Target, a lumazine-binding protein from Erysipelotrichaceae: MKQFDAKIITELVDTYMQAVYNGDIETLQTIFYGDAAMYGYLNGYGVMATPQVFYDDINSKPTMKENGDDCQYVITHLQVEGNIASVCMQVEGFYGEATVIDMFHLMKIEGVWKITCKTFSQR

Starting nanobody (VHH): QVQLVESGGGLVQAGGSLRLSCAASGLTSNIIQVGWFRQAPGKEREFVAAIIRGDRTLYADSVKGRFTISRDNSKNTQYLQMNSLKPEDTAVYYCAALELTDEEVDTAEFYWGQGTQVTVSS

A model of the two together, with the target as the first chain:
């Protein structure tokens, strides 16, 4: 039974940010669709990737929690249409200094919301 | 329904201060985020400051340490105190609020004010 989908999606986004902050790959694996697309720009360089590449990158360096980074986000767009949704957010202080724009597309799959696409810009 | 009205903009010399106000009406308990964005001529609208989940504050790097966001719930008003203003802060400043709809939390709406001009002269 679906209720409060917009609230659930805001909670999912918060879970995403906390998991990234803590380097918690297991949690990220529960919220990403396994074949999700992760496409974007890192300082103007185009990246066409999967969630596994993102997890490997997180694991390649100290976590934001270990660094004591002051990383926060603001939602800039949220739309729910039945079993699909979109969320945009701006992240400040990513690994201490970067600004990230994240654009998510989500689907409710067998009653569970999953991120199926993340398009991003890190500057 | 929800209406946001900004005030407090104007012309100020570099190094000066302004305080923006955003008066809100029609608010519900389902407002989960309030904040400020700005748009300079020829540029995209950019994030400035917000009060986010858990009553935490967030600032864009370009304004951190100079701007302070606050809220007075008894007056349904949020404020942006802008200190040490620079010509680069010149923009139209927009108040924003994110509401999860109160009947069922199945959708969300962003509300935007009309904007207030801030001009910082050198």
């Amino acid at each position: 039974m679906k209720q409060f989908d917009a609230k659930i999606i805001t909670e999912l986004v918060d879970t995403y940010m906390q998991a990234v902050y803590n380097g918690d790959i297991e949690t990220l694996q529960t919220i990403f669709y396994g074949d999700a697309a992760m496409y974007g720009y890192l300082n103007g360089y185009g990246v066409m990737a999967t969630p596994q590449v993102f997890y490997d990158d997180i694991n390649s360096k100290p976590t934001m929690k270990e660094n004591g980074d002051d990383c926060q986000y603001v939602i800039t767009h949220l739309q729910v249409e039945g079993n699909i949704a979109s969320v945009c957010m701006q992240v400040e202080g990513f690994y201490g200094e970067a600004t990230v724009i994240d654009m998510f597309h989500l689907m409710k799959i067998e009653g569970v919301w999953k991120i199926t696409c993340k398009t991003f810009s890190q500057r | 329904q929800v209406q946001l009205v900004e005030s407090g903009g104007g012309l100020v010399q570099a190094g000066g201060s302004l305080r923006l106000s955003c008066a809100a009406s029609g608010l519900t308990s389902n407002i989960i985020q309030v904040g400020w964005f700005r748009q300079a001529p020829g540029k995209e609208r950019e994030f400035v400051a917000a009060i986010i989940r858990g009553d935490r504050t967030l600032y864009a790097d370009s304004v951190k340490g100079r701007f302070t966001i606050s809220r007075d719930n008894s007056k349904n008003t949020q404020y942006l105190q802008m200190n040490s203003l620079k010509p680069e802060d010149t923009a139209v400043y927009y108040c924003a609020a994110l509401e999860l709809t109160d009947e069922e939390v199945d959708t969300a709406e962003f509300y935007w004010g009309q904007g207030t001009q801030v001009t910082v002269s050198s």

The site spans the target's N-terminal loop and helix, around Phe4 to Asp14, and a strand running from Gln72 to Leu78. The nanobody meets it with all three CDR loops and part of its framework. Residues are numbered sequentially along each chain, rather than by an antibody scheme.

All structures and binding effects here are predicted by computation, not measured in a laboratory. Each variant mutates the incumbent, the best nanobody so far, and is compared with it.

## Variant 1: positions 32 and 56

Problem: What do I32L in CDR1 and R56P in CDR2 do together?

Solution: The pair is predicted to be strongly deleterious. In the incumbent, Ile32 rests against target Thr10, and Arg56 hydrogen-bonds to target Gln72. Proline cannot donate that bond and restricts the backbone, but the variant has no reliable pose to show what changes.

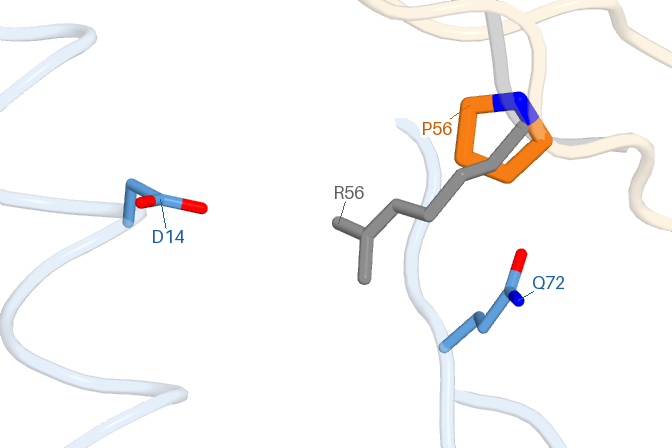
R56P with target Asp14 and Gln72, showing the old side chain in gray, the new in orange and the target's residues in blue. Here and below, any dashes link polar atoms that lie close in one sampled model; a bond that most other predictions lack is treated as absent in the text.

## Variant 2: position 52

Problem: How does I52W in CDR2 fare?

Solution: This variant is predicted to bind much more weakly. Ile52 lies against target Gln72 and Val74. The far larger tryptophan may not fit there, although its placement is uncertain because the complex cannot be modelled with confidence.

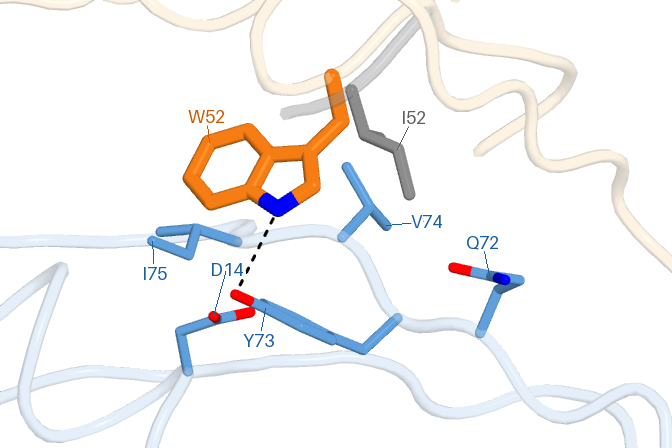
I52W with target Asp14 and Gln72 through Ile75.

## Variant 3: positions 33 and 106

Problem: What follows from Q33F in CDR1 plus D106V in CDR3?

Solution: Much weaker binding is predicted. Gln33 touches target Val74 and hydrogen-bonds to the backbone of target Ile75, while Asp106 bonds to the target backbone at Phe4 and Asp5. Neither new side chain can form such bonds, a possible explanation, though no trustworthy pose emerges.

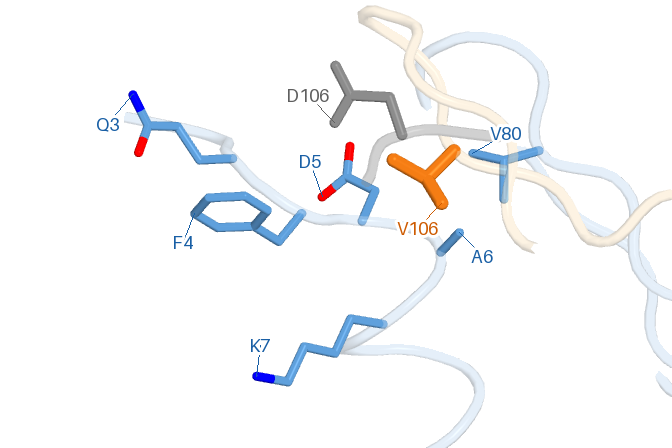
D106V laid onto the earlier design's pose, with target Gln3 through Lys7 and Val80.

## Variant 4: positions 53 and 100

Problem: What is the effect of R53F in CDR2 with L100N in CDR3?

Solution: The combination is predicted to be highly deleterious. Arg53 hydrogen-bonds to target Thr10 beside Asp14, and Leu100 covers target Ala6, Lys7 and Thr10. Losing either the positive charge or the hydrophobic cover could be costly, but the variant's pose is too uncertain to tell.

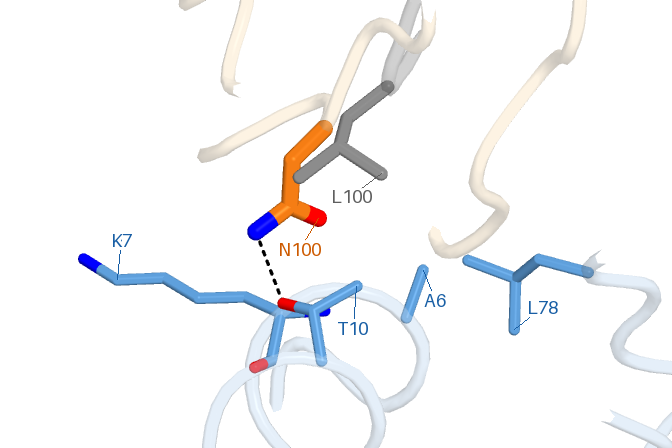
L100N with target Ala6, Lys7, Thr10 and Leu78.

## Variant 5: positions 53 and 105

Problem: How do R53K in CDR2 and V105G in CDR3 affect the design?

Solution: The variant is predicted to bind much more tightly and becomes the incumbent. Lys53 trades arginine's hydrogen bond to target Thr10 for a salt bridge with target Asp14. Position 105 has no stable contact before or after, and binder Asp106 loses its bond to the backbone of target Asp5. The bridge may help, as may glycine's flexibility, but their effects cannot be separated.

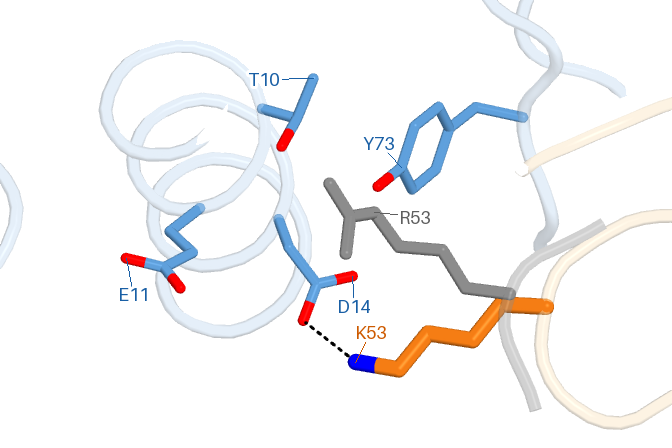
R53K with target Thr10, Glu11, Asp14 and Tyr73.

## Variant 6: position 106

Problem: What does D106Y in CDR3 do?

Solution: It is predicted to be deleterious. Asp106 sits near the like-charged target Asp5 and shares a backbone-to-backbone hydrogen bond with target Ala6. Tyrosine removes the repulsion and leans on target Lys2, Gln3 and Phe4, but the backbone bond disappears, perhaps outweighing those gains.

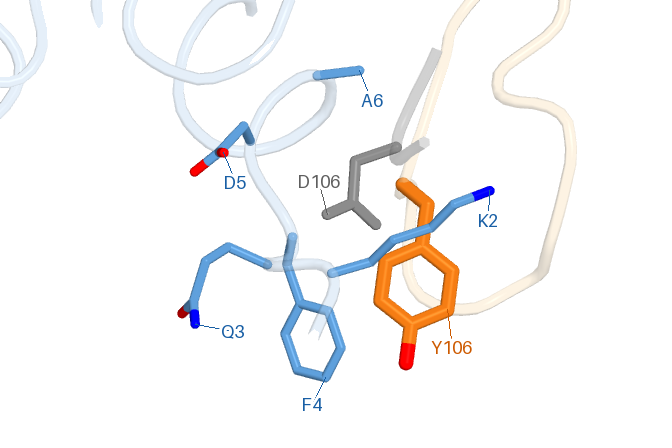
D106Y with target Lys2 through Ala6.

## Variant 7: position 106

Problem: How does D106F compare with the incumbent?

Solution: Phenylalanine is predicted to be strongly deleterious. It contacts target Phe4 and Lys7 and, like tyrosine, loses the bond to target Ala6. A bulky ring may displace this part of CDR3, though the contacts do not explain why phenylalanine costs more.

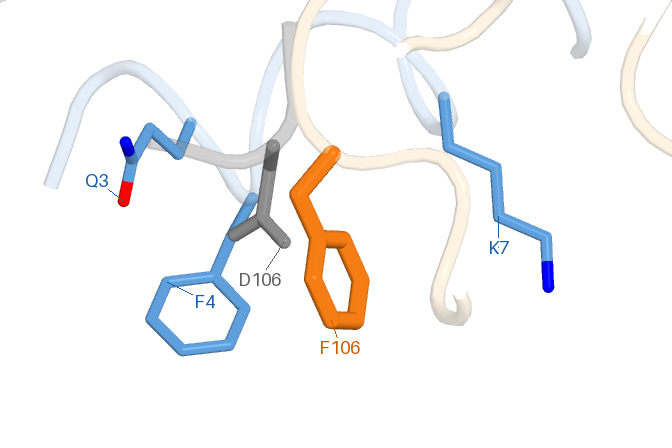
D106F with target Gln3, Phe4 and Lys7, the old binder laid onto the new pose.

## Variant 8: positions 32 and 108

Problem: What results from I32V in CDR1 and A108R in CDR3?

Solution: The prediction is much weaker binding. The shorter Val32 loses contact with target Thr10, and the long, charged Arg108 loses alanine's contact with hydrophobic target Leu78. Elsewhere, binder Arg56 gains a salt bridge to target Asp70, but binder Asp61 nears the like-charged target Glu92, suggesting a shifted pose.

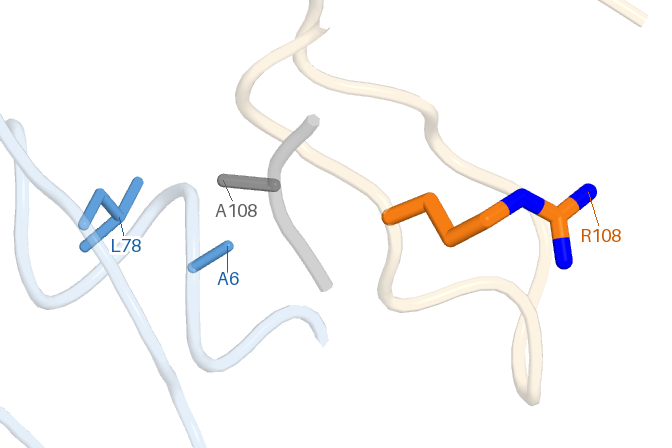
A108R with target Ala6 and Leu78.

## Variant 9: positions 59 and 106

Problem: How does Y59K in CDR2 fare alongside D106V?

Solution: Together they are predicted to be deleterious. Lys59, like tyrosine, only grazes target Glu92 and forms no salt bridge. Val106 brushes target Gln3 through Ala6 without the backbone bond, so that loss may be responsible.

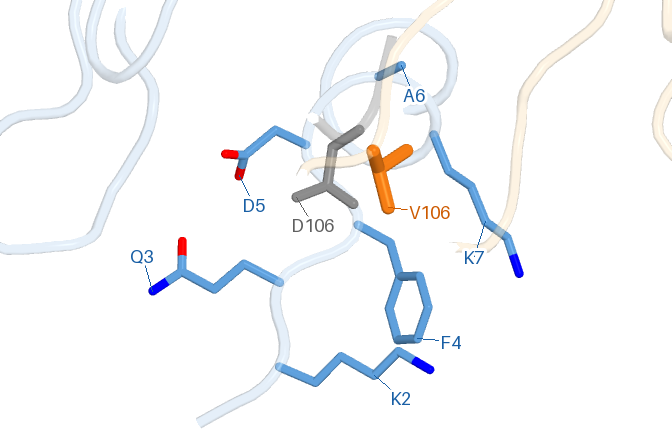
D106V with target Lys2 through Lys7.

## Variant 10: positions 52 and 106

Problem: What happens when I52L in CDR2 accompanies D106G?

Solution: The design is predicted to bind far more weakly. Leu52 keeps target Gln72 but loses Val74, and the salt bridge from binder Lys53 to target Asp14 breaks. Gly106 preserves the bond to target Ala6, so that bond alone does not protect this variant.

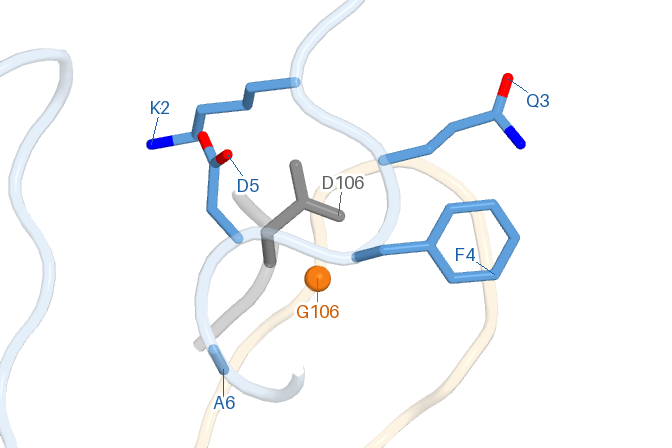
D106G with target Lys2 through Ala6.

## Variant 11: position 100

Problem: What does L100F in CDR3 change?

Solution: The mutation is predicted to be beneficial and joins the incumbent. Leu100 touches target Ala6 and Lys7, while Phe100 also reaches Thr10, plausibly covering more of the helix with its broad ring. Binder Asp106 gains a hydrogen bond to the backbone of target Gln3, although binder Ala108 leaves target Leu78.

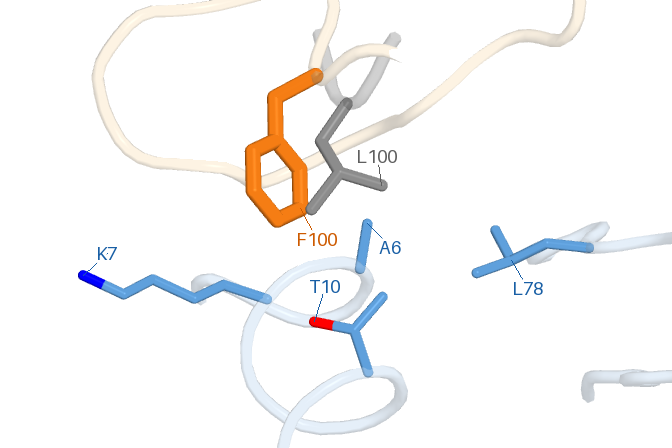
L100F with target Ala6, Lys7, Thr10 and Leu78.

## Variant 12: positions 52 and 58

Problem: How do I52V and L58K, both in CDR2, perform?

Solution: They are predicted to be strongly deleterious. Val52 loses its hold on target Gln72 and Val74. Leu58 spans target Gln72, Tyr73, Val74 and Glu92, whereas Lys58 retains only Gln72. The binder's Lys53 bridge to target Asp14 also goes, suggesting that CDR2 loosens as its hydrophobic surface shrinks.

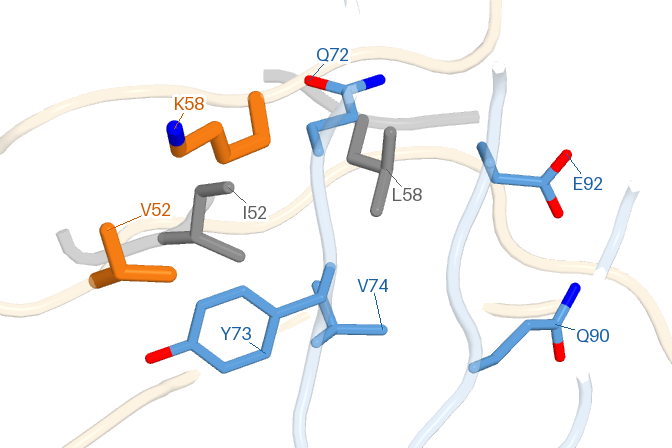
L58K and I52V with target Gln72, Tyr73, Val74, Gln90 and Glu92.

## Variant 13: positions 58 and 104

Problem: What comes of L58V in CDR2 with E104D in CDR3?

Solution: Tighter binding is predicted, and both mutations carry forward. Val58 keeps only target Gln72 and Glu92. Asp104 gives up glutamate's salt bridge to target Lys2 but touches Lys2 and Phe4. Meanwhile, binder Gln33, Ile52 and Lys53 gain packing against target Val74, Tyr73 and Asp14, respectively. The shorter side chains may let their neighbours settle closer, though neither is tested alone.

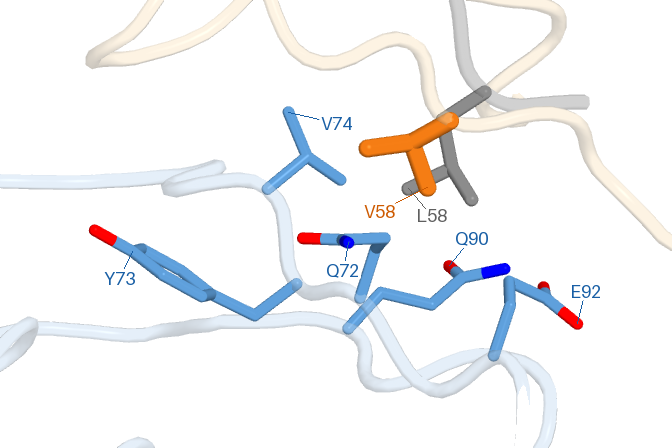
L58V with target Gln72, Tyr73, Val74, Gln90 and Glu92.

## Variant 14: position 50

Problem: What is the effect of A50I in CDR2?

Solution: Isoleucine is predicted to be highly deleterious. It touches target Val74 as alanine does, but binder Gln33 and Ile52 both lose that residue, and Ile52 also loses target Tyr73. The added bulk probably props the surfaces apart, despite a new contact between binder Phe47 and target Glu92.

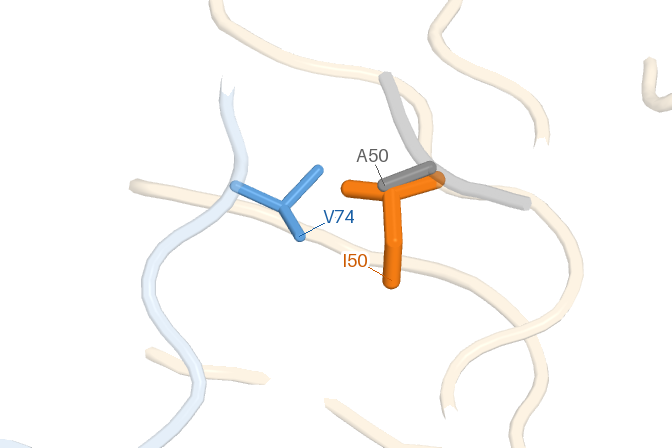
A50I with target Val74.

## Variant 15: positions 52 and 53

Problem: How does I52L combine with K53R in CDR2?

Solution: This pair is predicted to bind more weakly. The differently branched Leu52 only skims target Tyr73 and Val74, which isoleucine packs against. Arg53 keeps the positive charge but loses the salt bridge to target Asp14, and binder Arg56 loses its own bridge there. Side-chain shape seems to matter at one or both positions.

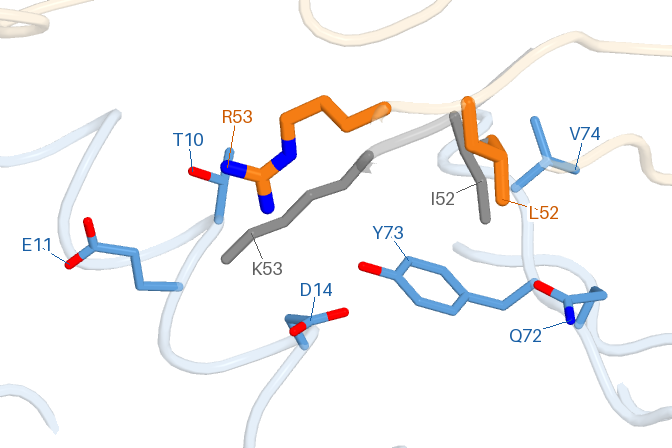
I52L and K53R with target Thr10, Glu11, Asp14, Gln72, Tyr73 and Val74.

## The overall best design

Variant 13 carries R53K, L58V, L100F, E104D and V105G. It has a confidently modelled interface and is predicted to bind much more tightly than the starting nanobody.

Final sequence: QVQLVESGGGLVQAGGSLRLSCAASGLTSNIIQVGWFRQAPGKEREFVAAIIKGDRTVYADSVKGRFTISRDNSKNTQYLQMNSLKPEDTAVYYCAALEFTDEDGDTAEFYWGQGTQVTVSS

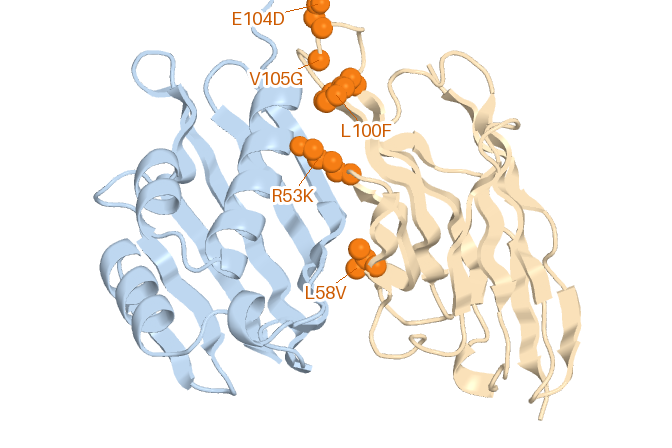
The final complex, with the target pale blue, the binder pale orange and side chains that differ from the start as orange spheres.

Along the target strand, the predictions favor close, mostly hydrophobic packing. Binder Gln33, Phe47, Ala50 and Ile52 surround target Val74, with Val58 nearby, and Gln33 bonds to the target backbone. Binder Phe37, Leu98 and Phe110 cover target Ile75 through His77.

On the target helix, they favor an aromatic residue at binder position 100 and positive charges, Lys53 and Arg56, facing target Asp14. Binder Lys64 similarly pairs with target Asp70. Near the target's N-terminus, small Gly105 and polar Asp106 of the binder hydrogen-bond to the backbone.

The predictions argue against bulk at binder positions 50 and 52 and aromatic rings at 106. Every variant replacing Ile52 or Asp106 fares worse, even with a similar side chain at 52, though many carry a second mutation.